User: The target is a DUF58 domain-containing protein.

Target sequence: MKAASEPALDGLFDADFLESVQHLRVIARRVAPRGRFAEQRSRDRGHGLEFQDYRPYVAGDDLRAIDWTVYRRLGRVFLRLFEELEDLPVYLLPDVSRSLWLEDPPRVRAGLQCALALGAISLGHHDSVGLFPFSDDVATLLRPQAGKARLYNLADRLTEVERGGVTDLRRSLSRFGALGLREGLAVVISDFFDPGGLAAVTEALRGVRHRLLLVQLVRGTDRTPAAMDGDLRLVDCETAEVQDVSVTPAVLERYRDAYDRFADGLQSFARSRGAGLLAVDVERQIVPQLAELFEQGRFTV

Starting minibinder: GKFEYVTRVDDHLIRVIIESDDDDDDDDDDAFDEAWFAVQTELAKLQSSLKENGNDEEIFEKKFKEIQEILKGKNITLELV

Folding the sequences together gives this model.
């Protein structure tokens, strides 16, 4: 018997979560039949039939939801228009670096729950889904593929995730790009805390040649660490560096200011890139938060 | 078509068999995914119930039979390994 699961992932997909995901799939189909976090049309169809050459659509239009009788012409022309409407490949990149396993419950659980929920929505819209966990490098745990039982395969692979190393977003995303996958939607699920700071994060994300959806895993104490006071010895959980710090109101204010600059910078990057950015509070149930964002139209591509 | 897998509830291995009959829709991928949700939701409820009741084998057997009957009506067979 193969015993590869981490104990921290016991009960990752409980009944309440699974029922919530089923409800979210229904909501997503009714509100956005094609899915709000994926709007990219494939241009990899054979010999150069590209729909933009014949009708300019505004970015975000869903050709499947629009009146198809308007685009009907002759039998052959109609079939080519359907062939240009390929499902968008969705690549799930959950951060599994060491620091995400340290909290109680570990933040990585919320990330993997987000991955299943978003993957299930995408598979319900007939998108292909791949799974690429990362930390200091990226792994291919599931390639996007057609076939039966695709949700079983995704869920099975998610429960096989192992603790990763130190966060290196630049290396991980560079290695992901080297896989040569066709243009799709890359869903990066992380707290985006990288040793190189915001500059390293945005540089790494800028290099991604796919459309981006950023899922930021947040906790209230990220900005305001209420449990810290007095003289502390801080140990970096990924580098083991030690720093002695006297925690004062002035130190906490500087920390909050730095966190606010990080958060503002990530949001500004997402807007300038045209990337979606979802902040998911890991202390709340995951799926209801995703449902609210769908209903508010907060997902963009 | 037919799809099967093995899953675990506590110390029990369960073989799951999902079948479609001769009149099934061509959209089998969605049907298998919906069946997977149905199975895993019922088994997760069973696992929670065992956790609350100290892993009682009598409770497992009773609830497992109930789940077998519910899912049999959906062309899903559960077998203890």
């Amino acid at each position: 018997m193969k015993a590869a699961s981490e104990p921290a992932l016991d009960g990752l997909f409980d009944a309440d979560f699974l029922e919530s995901v089923q409800h979210l799939r229904v909501i997503a189909r009714r509100v956005a039949p094609r899915g709000r976090f994926a709007e990219q049309r494939s241009r990899d169809r054979g010999h150069g039939l590209e729909f933009q050459d014949y009708r300019p659509y505004v970015a975000g239009d869903d050709l499947r939801a629009i009146d198809w009788t308007v685009y009907r012409r002759l039998g052959r022309v109609f079939l080519r228009l359907f062939e240009e409407l390929e499902d968008l490949p969705v690549y799930l990149l959950p951060d599994v670096s060491r620091s995400l396993w340290l909290e109680d419950p570990p933040r990585v659980r919320a990330g993997l729950q987000c991955a299943l929920a978003l993957g299930a929505i995408s598979l319900g819209h007939h998108d292909s889904v791949g799974l690429f966990p990362f930390s200091d490098d990226v792994a291919t745990l599931l390639r996007p593929q057609a076939g039966k039982a695709r949700l079983y395969n995704l869920a099975d692979r998610l429960t096989e995730v192992e603790r990763g190393g130190v966060t290196d977003l630049r290396r991980s995303l560079s290695r992901f790009g080297a896989l040569g996958l066709r243009e799709g939607l890359a869903v990066v699920i992380s707290d985006f805390f990288d040793p190189g700071g915001l500059a390293a994060v945005t540089e790494a994300l800028r290099g991604v040649r796919h459309r981006l959806l950023l899922v930021q895993l947040v906790r209230g104490t990220d900005r305001t660490p209420a449990a810290m006071d007095g003289d502390l010895r801080l140990v970096d959980c990924e580098t083991a560096e030690v720093q002695d710090v006297s925690v004062t109101p002035a130190v906490l204010e500087r920390y909050r200011d730095a966190y606010d600059r990080f958060a503002d910078g990530l949001q500004s990057f997402a807007r300038s890139r045209g990337a979606g950015l979802l902040a998911v509070d890991v202390e709340r149930q995951i799926v209801p938060q995703l449902a609210e964002l769908f209903e508010q139209g907060r997902f963009t591509v | 078509g037919k799809f099967e897998y093995v899953t675990r509830v506590d110390d029990h291995l369960i073989r799951v068999i999902i079948e479609s009959d001769d009149d099934d829709d061509d959209d089998d991928d969605d049907a298998f995914d919906e069946a997977w949700f149905a199975v895993q939701t019922e088994l997760a409820k069973l696992q929670s119930s065992l956790k609350e009741n100290g892993n009682d084998e009598e409770i497992f057997e009773k609830k497992f039979k109930e789940i077998q009957e519910i899912l049999k009506g959906k062309n899903i067979t559960l077998e203890l390994v």

All structures and binding effects here are computed predictions, not laboratory measurements. What does R8F+F32D do to the binder?

Reply: Predicted binding is about level, so the baseline stays. Arg8, on the binder's first strand, grazes target Met1, whereas Phe8 forms a backbone hydrogen bond with it and touches target Lys2. On the second helix, Asp32 trades phenylalanine's packing against target Lys148 for a salt bridge.

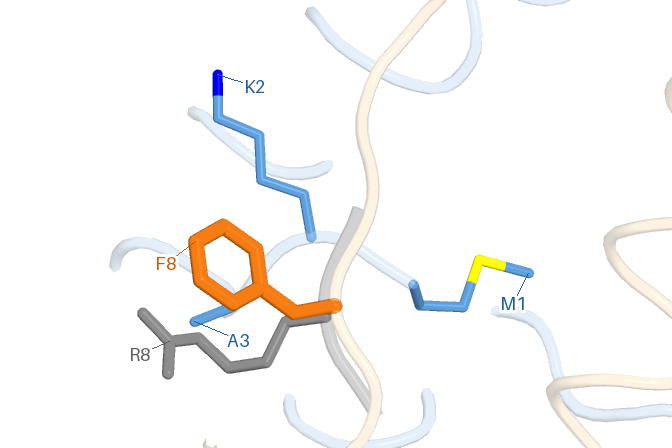
R8F, with the old side chain gray, the new one orange, and target Met1, Lys2 and Ala3 blue. In every panel, a dashed line is a polar contact in that particular model; a bond that most other predictions lack is treated as absent in the text.

User: What about F37Y?

Reply: It is a far poorer predicted binder. Phe37, on the binder's second helix, nestles among target Leu18, Val21, Gln22, Arg25 and Leu151. With tyrosine, the binder cannot be placed reliably, perhaps because a hydroxyl suits this largely nonpolar patch badly.

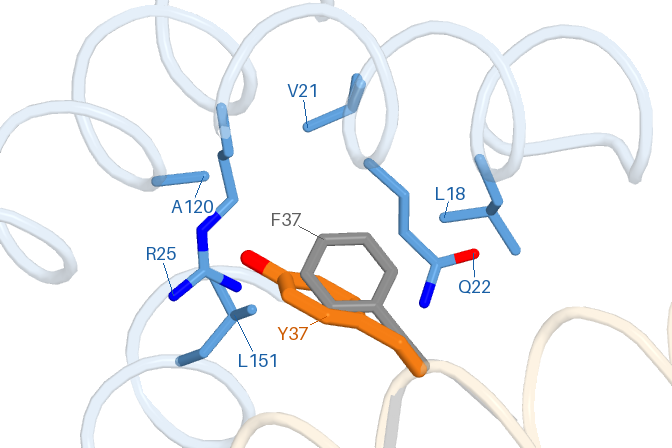
F37Y overlaid on the baseline pose, near target Leu18, Val21, Gln22 and Leu151.

User: And Y5F+D33N?

Reply: This is a predicted loss. Binder position 5 still touches target Tyr152, but Asn33 lacks aspartate's hydrogen bond to the target Leu151 backbone, and binder Phe32 leaves target Lys148. The missing bond is a plausible cause, though neither mutation is isolated.

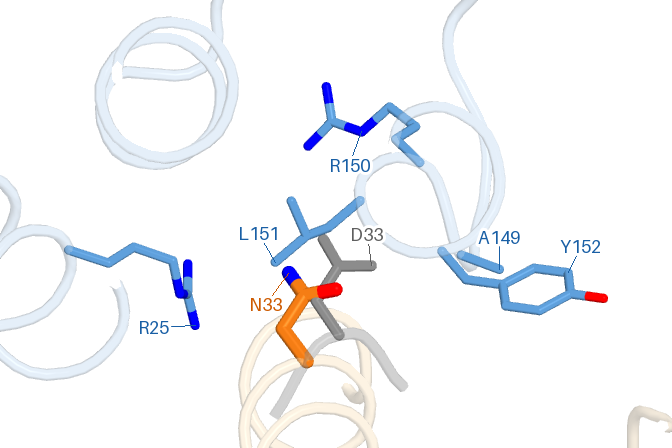
D33N beside target Arg150 and Leu151.

User: How does D33G+K45E fare?

Reply: It is inferior by the score. Binder Gly33 gives up the hydrogen bond and most contact with target Leu151. Binder Glu45 touches target Ala15 but replaces a salt bridge to target Glu19 with neighboring negative charges. Either could hurt.

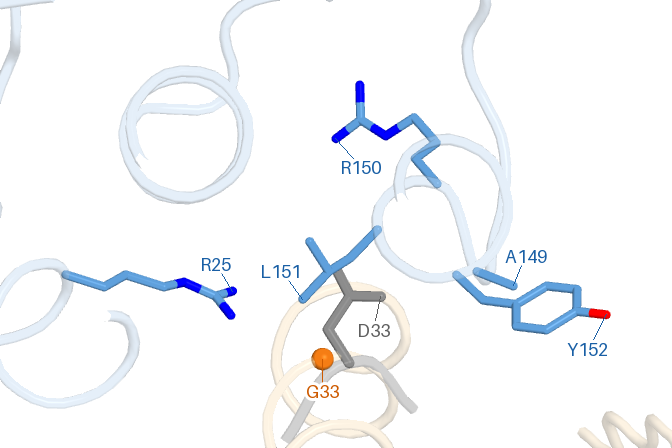
D33G near target Arg25 and Leu151.

User: What does F32D do alone?

Reply: Predicted binding is essentially unchanged, and the baseline stands. Binder Asp32 only brushes target Lys148 and Ala149, so the original ring's packing on that lysine seems dispensable.

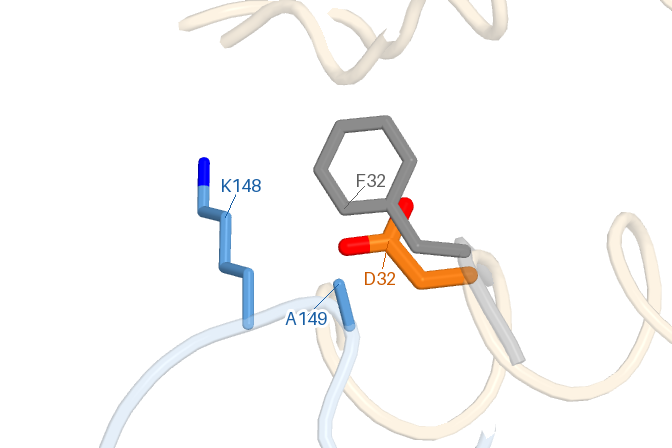
F32D beside target Lys148 and Ala149.

User: And F32L+A44N?

Reply: The variant is a poorer predicted binder. Its Leu32 still meets target Lys148, while its Asn44 keeps alanine's contacts with target Asp14 and Ala15 and adds a hydrogen bond to the target Phe13 backbone. These contacts do not explain the loss.

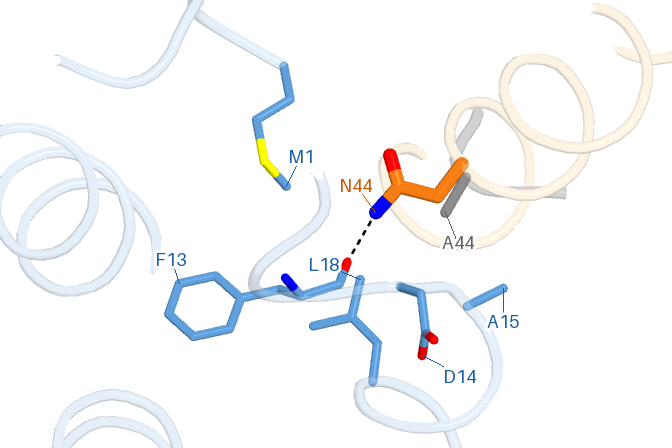
A44N near target Phe13, Asp14 and Ala15.

User: What happens with F37P+A38D?

Reply: A large predicted loss follows, with no dependable binding geometry. Proline removes the binder's well-packed Phe37 ring and may distort the helix. Binder Asp38 adds charge where alanine has no consistent target contact.

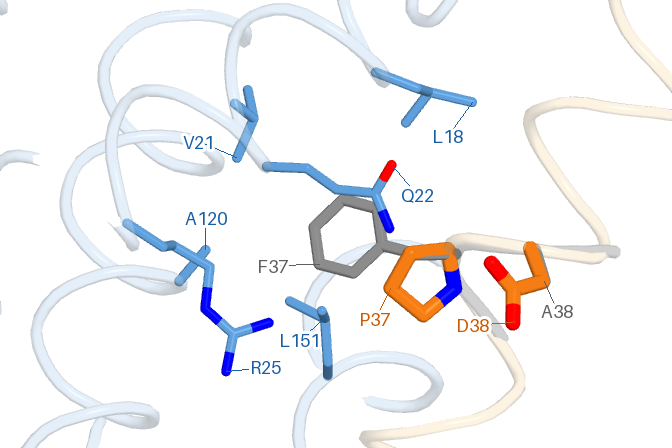
F37P+A38D overlaid on the baseline pose, near target Val21, Gln22 and Arg25.

User: How about D27T+T41N?

Reply: It is far inferior by the score, and its placement is uncertain. In the baseline, binder Asp27 skims target His126, and binder Thr41 rests against target Glu19. Disturbing the closer contact may matter more, but the effects cannot be separated.

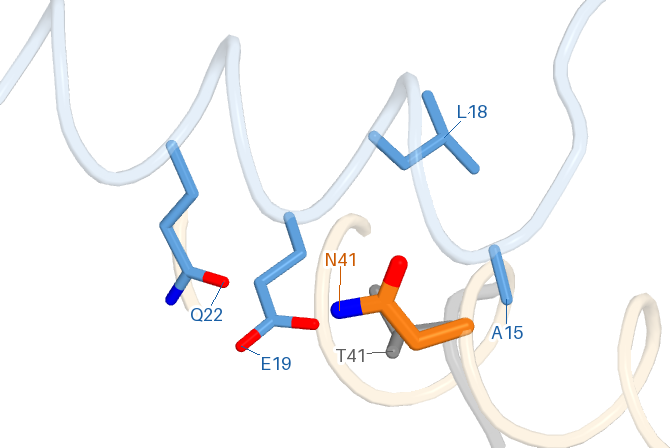
T41N near target Glu19 and Gln22.

User: And Y5V+K45E?

Reply: This is a much poorer predicted binder, with no convincing docked arrangement. Valine removes the binder ring that lies against target Tyr152, and glutamate reverses the charge facing target Glu19. The two may compound each other.

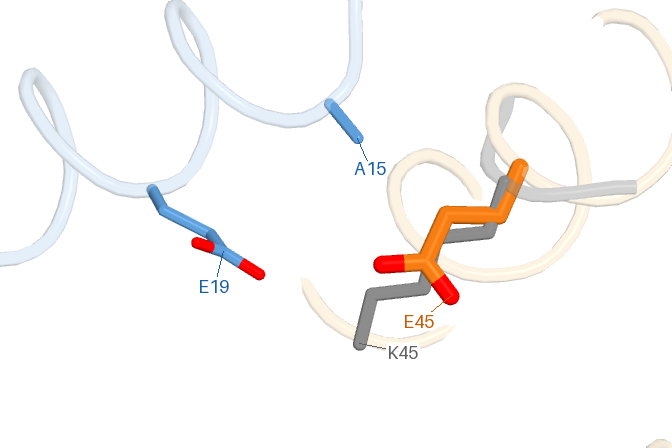
K45E near target Ala15 and Glu19.

User: What does Q40L do?

Reply: It causes a large predicted loss. Binder Gln40 hardly reaches target Leu18, yet with leucine the complex cannot be modelled confidently. So slight a contact does not account for this sensitivity.

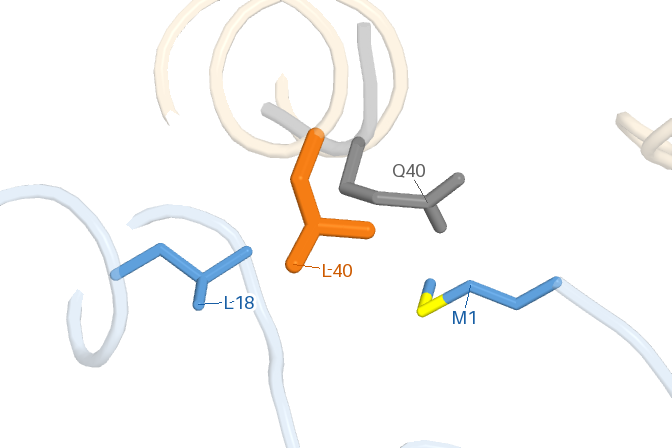
Q40L near target Met1 and Leu18.

User: What about V6E?

Reply: It brings a predicted gain and becomes the baseline. Neither valine nor glutamate at this strand position consistently touches the target. Elsewhere, binder Asp29 exchanges its salt bridge with target Arg150 for packing against target Lys148. The contacts offer no clear reason for the gain.

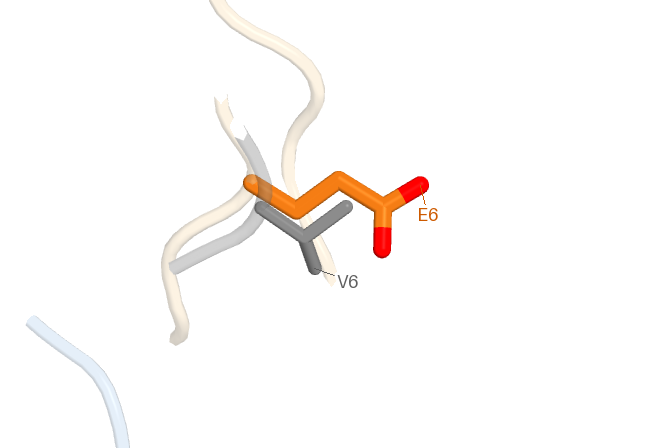
V6E, with no target residue close enough to draw.

User: And D28T+F37Y on that baseline?

Reply: The variant is far inferior by the score. Binder Thr28 loses aspartate's salt bridge to target Lys148, and binder Tyr37 keeps phenylalanine's neighbors except target Leu18. The bridge from binder Glu34 to target Arg29 also disappears. Given its effect alone, F37Y probably contributes.

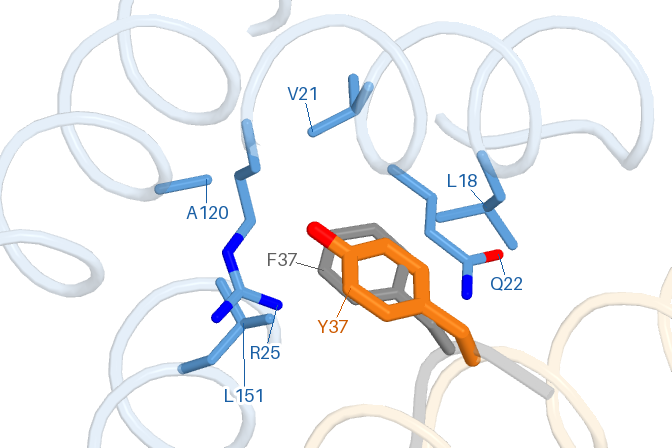
F37Y among target Leu18, Val21, Gln22, Arg25 and Leu151.

User: How does W36Y+K45L fare?

Reply: It is a large predicted loss. Binder Trp36 spans target Met1, Leu18, Leu151, Tyr152 and Ala155, while the smaller tyrosine misses Met1 and Leu18. Binder Leu45 touches target Ala15 but cannot pair with target Glu19. Binder Asp29 also leaves target Lys148, and binder Asp33 loses its bridge to target Arg25. Reduced packing and lost charge pairs could both contribute.

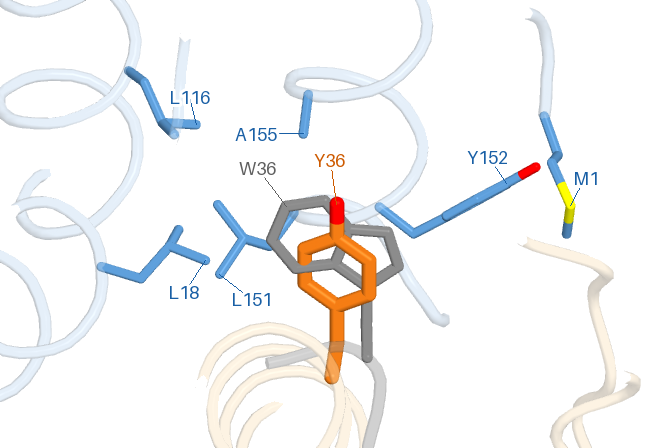
W36Y among target Met1, Leu18, Leu151, Tyr152 and Ala155.

User: What about F32Y+F37L?

Reply: This is a better predicted binder, and both mutations join V6E in the baseline. Binder Tyr32 still lies against target Lys148. Binder Leu37 keeps target Leu18, Val21, Gln22 and Leu151 but releases target Arg25.

Elsewhere, binder Asp33 switches its salt bridge from target Arg25 to Arg150. Hydrogen bonds form from binder Thr41 to target Gln22 and from the binder Lys2 backbone to target Lys148, which loses its contacts with binder Asp28 and Asp29. A smaller nonpolar residue at 37 may let the helix settle differently, but neither mutation can take sole credit.

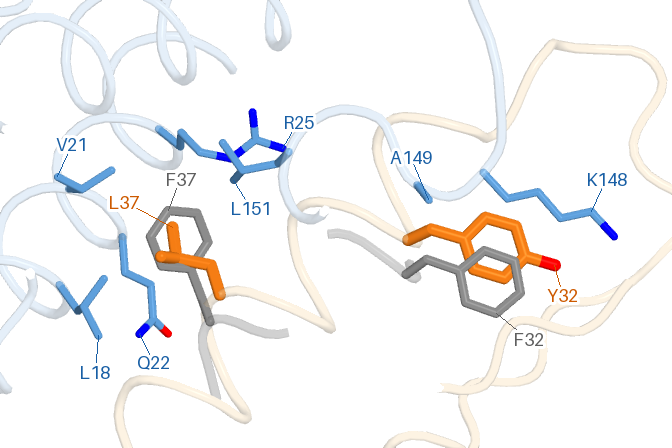
F32Y+F37L near target Leu18, Val21, Gln22, Lys148 and Leu151.

User: And T7Y+T41K?

Reply: It is far inferior by the score. Binder Tyr7 touches target Met1 but loses threonine's hydrogen bond to its backbone. Binder Lys41 retains the contacts with target Glu19 and Gln22 and adds target Ala15. However, binder Lys2 loses its bond to target Lys148, and binder Lys45 its bridge to target Glu19. These polar losses may outweigh the added packing.

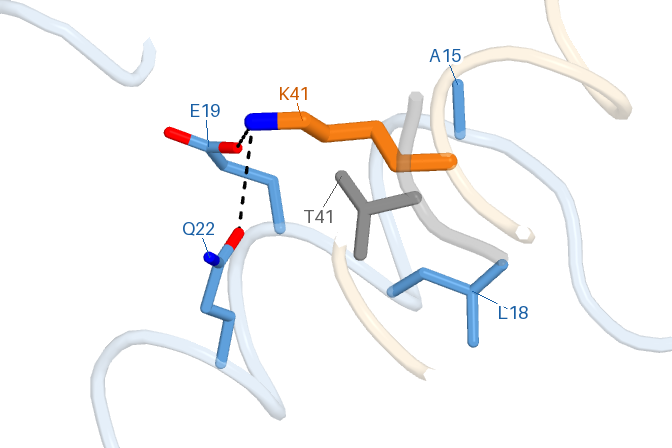
T41K near target Ala15, Glu19 and Gln22.

User: What does D29Q+E34D do?

Reply: It is superior by the score and becomes the baseline. Binder Gln29 keeps aspartate's hydrogen bond to the target Gly147 backbone and its packing against target Gly147 and Arg150. It also reaches target Ala146 and hydrogen-bonds to target Asp127, which an acid would tend to repel. Binder Asp34 bridges target Arg25 and Arg29, where glutamate pairs only with Arg29, although binder Asp30 loses that partner. Either mutation could supply the gain.

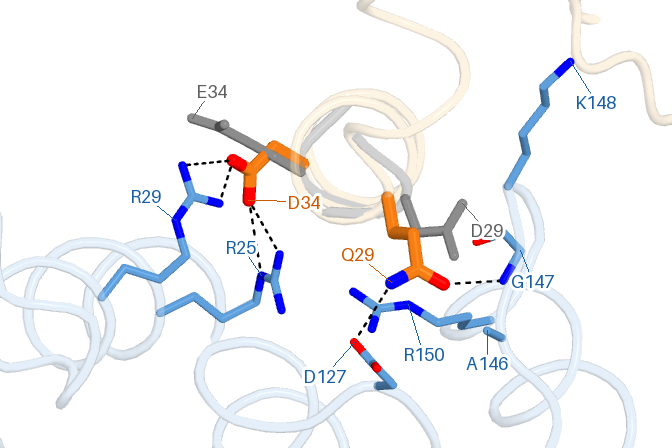
D29Q+E34D near target Arg25, Arg29, Asp127, Gly147 and Arg150.

User: Which design is best overall?

Reply: The one carrying V6E+D29Q+F32Y+E34D+F37L, a far better predicted binder than the start, with a confidently modelled interface.

Final sequence: GKFEYETRVDDHLIRVIIESDDDDDDDDQDAYDDAWLAVQTELAKLQSSLKENGNDEEIFEKKFKEIQEILKGKNITLELV

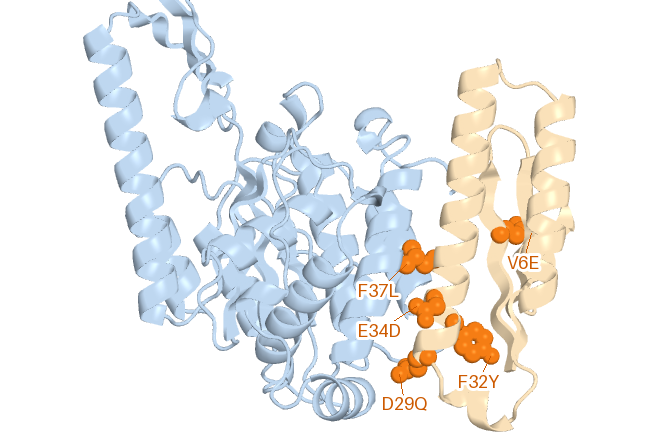
The final complex, with the target pale blue, the binder pale orange and the mutated side chains as orange spheres.

User: What does this target want from a binder?

Reply: The predictions favor a helix with a nonpolar center: binder Trp36 against target Leu151, Tyr152 and Ala155, and binder Leu37 against target Val21 and Leu151.

Around that center, they favor matched polar groups. Binder Asp30, Asp33 and Asp34 face the target's Arg25, Arg29 and Arg150 cluster, with Asp33 also bonding to the target Leu151 backbone. Binder Gln29, Thr41 and Lys45 pair with target Asp127, Gln22 and Glu19, respectively. On the binder's strand, aromatic Phe3 and Tyr5 cover target Tyr152, Thr7 bonds to target Met1, and Glu6 is favored without steady contact. Binder position 32 appears tolerant.

The clearest mutations to avoid are F37Y and Q40L. Paired variants also argue, less directly, against proline at binder position 37, shrinking Trp36, or replacing Asp33, Thr41 or Lys45.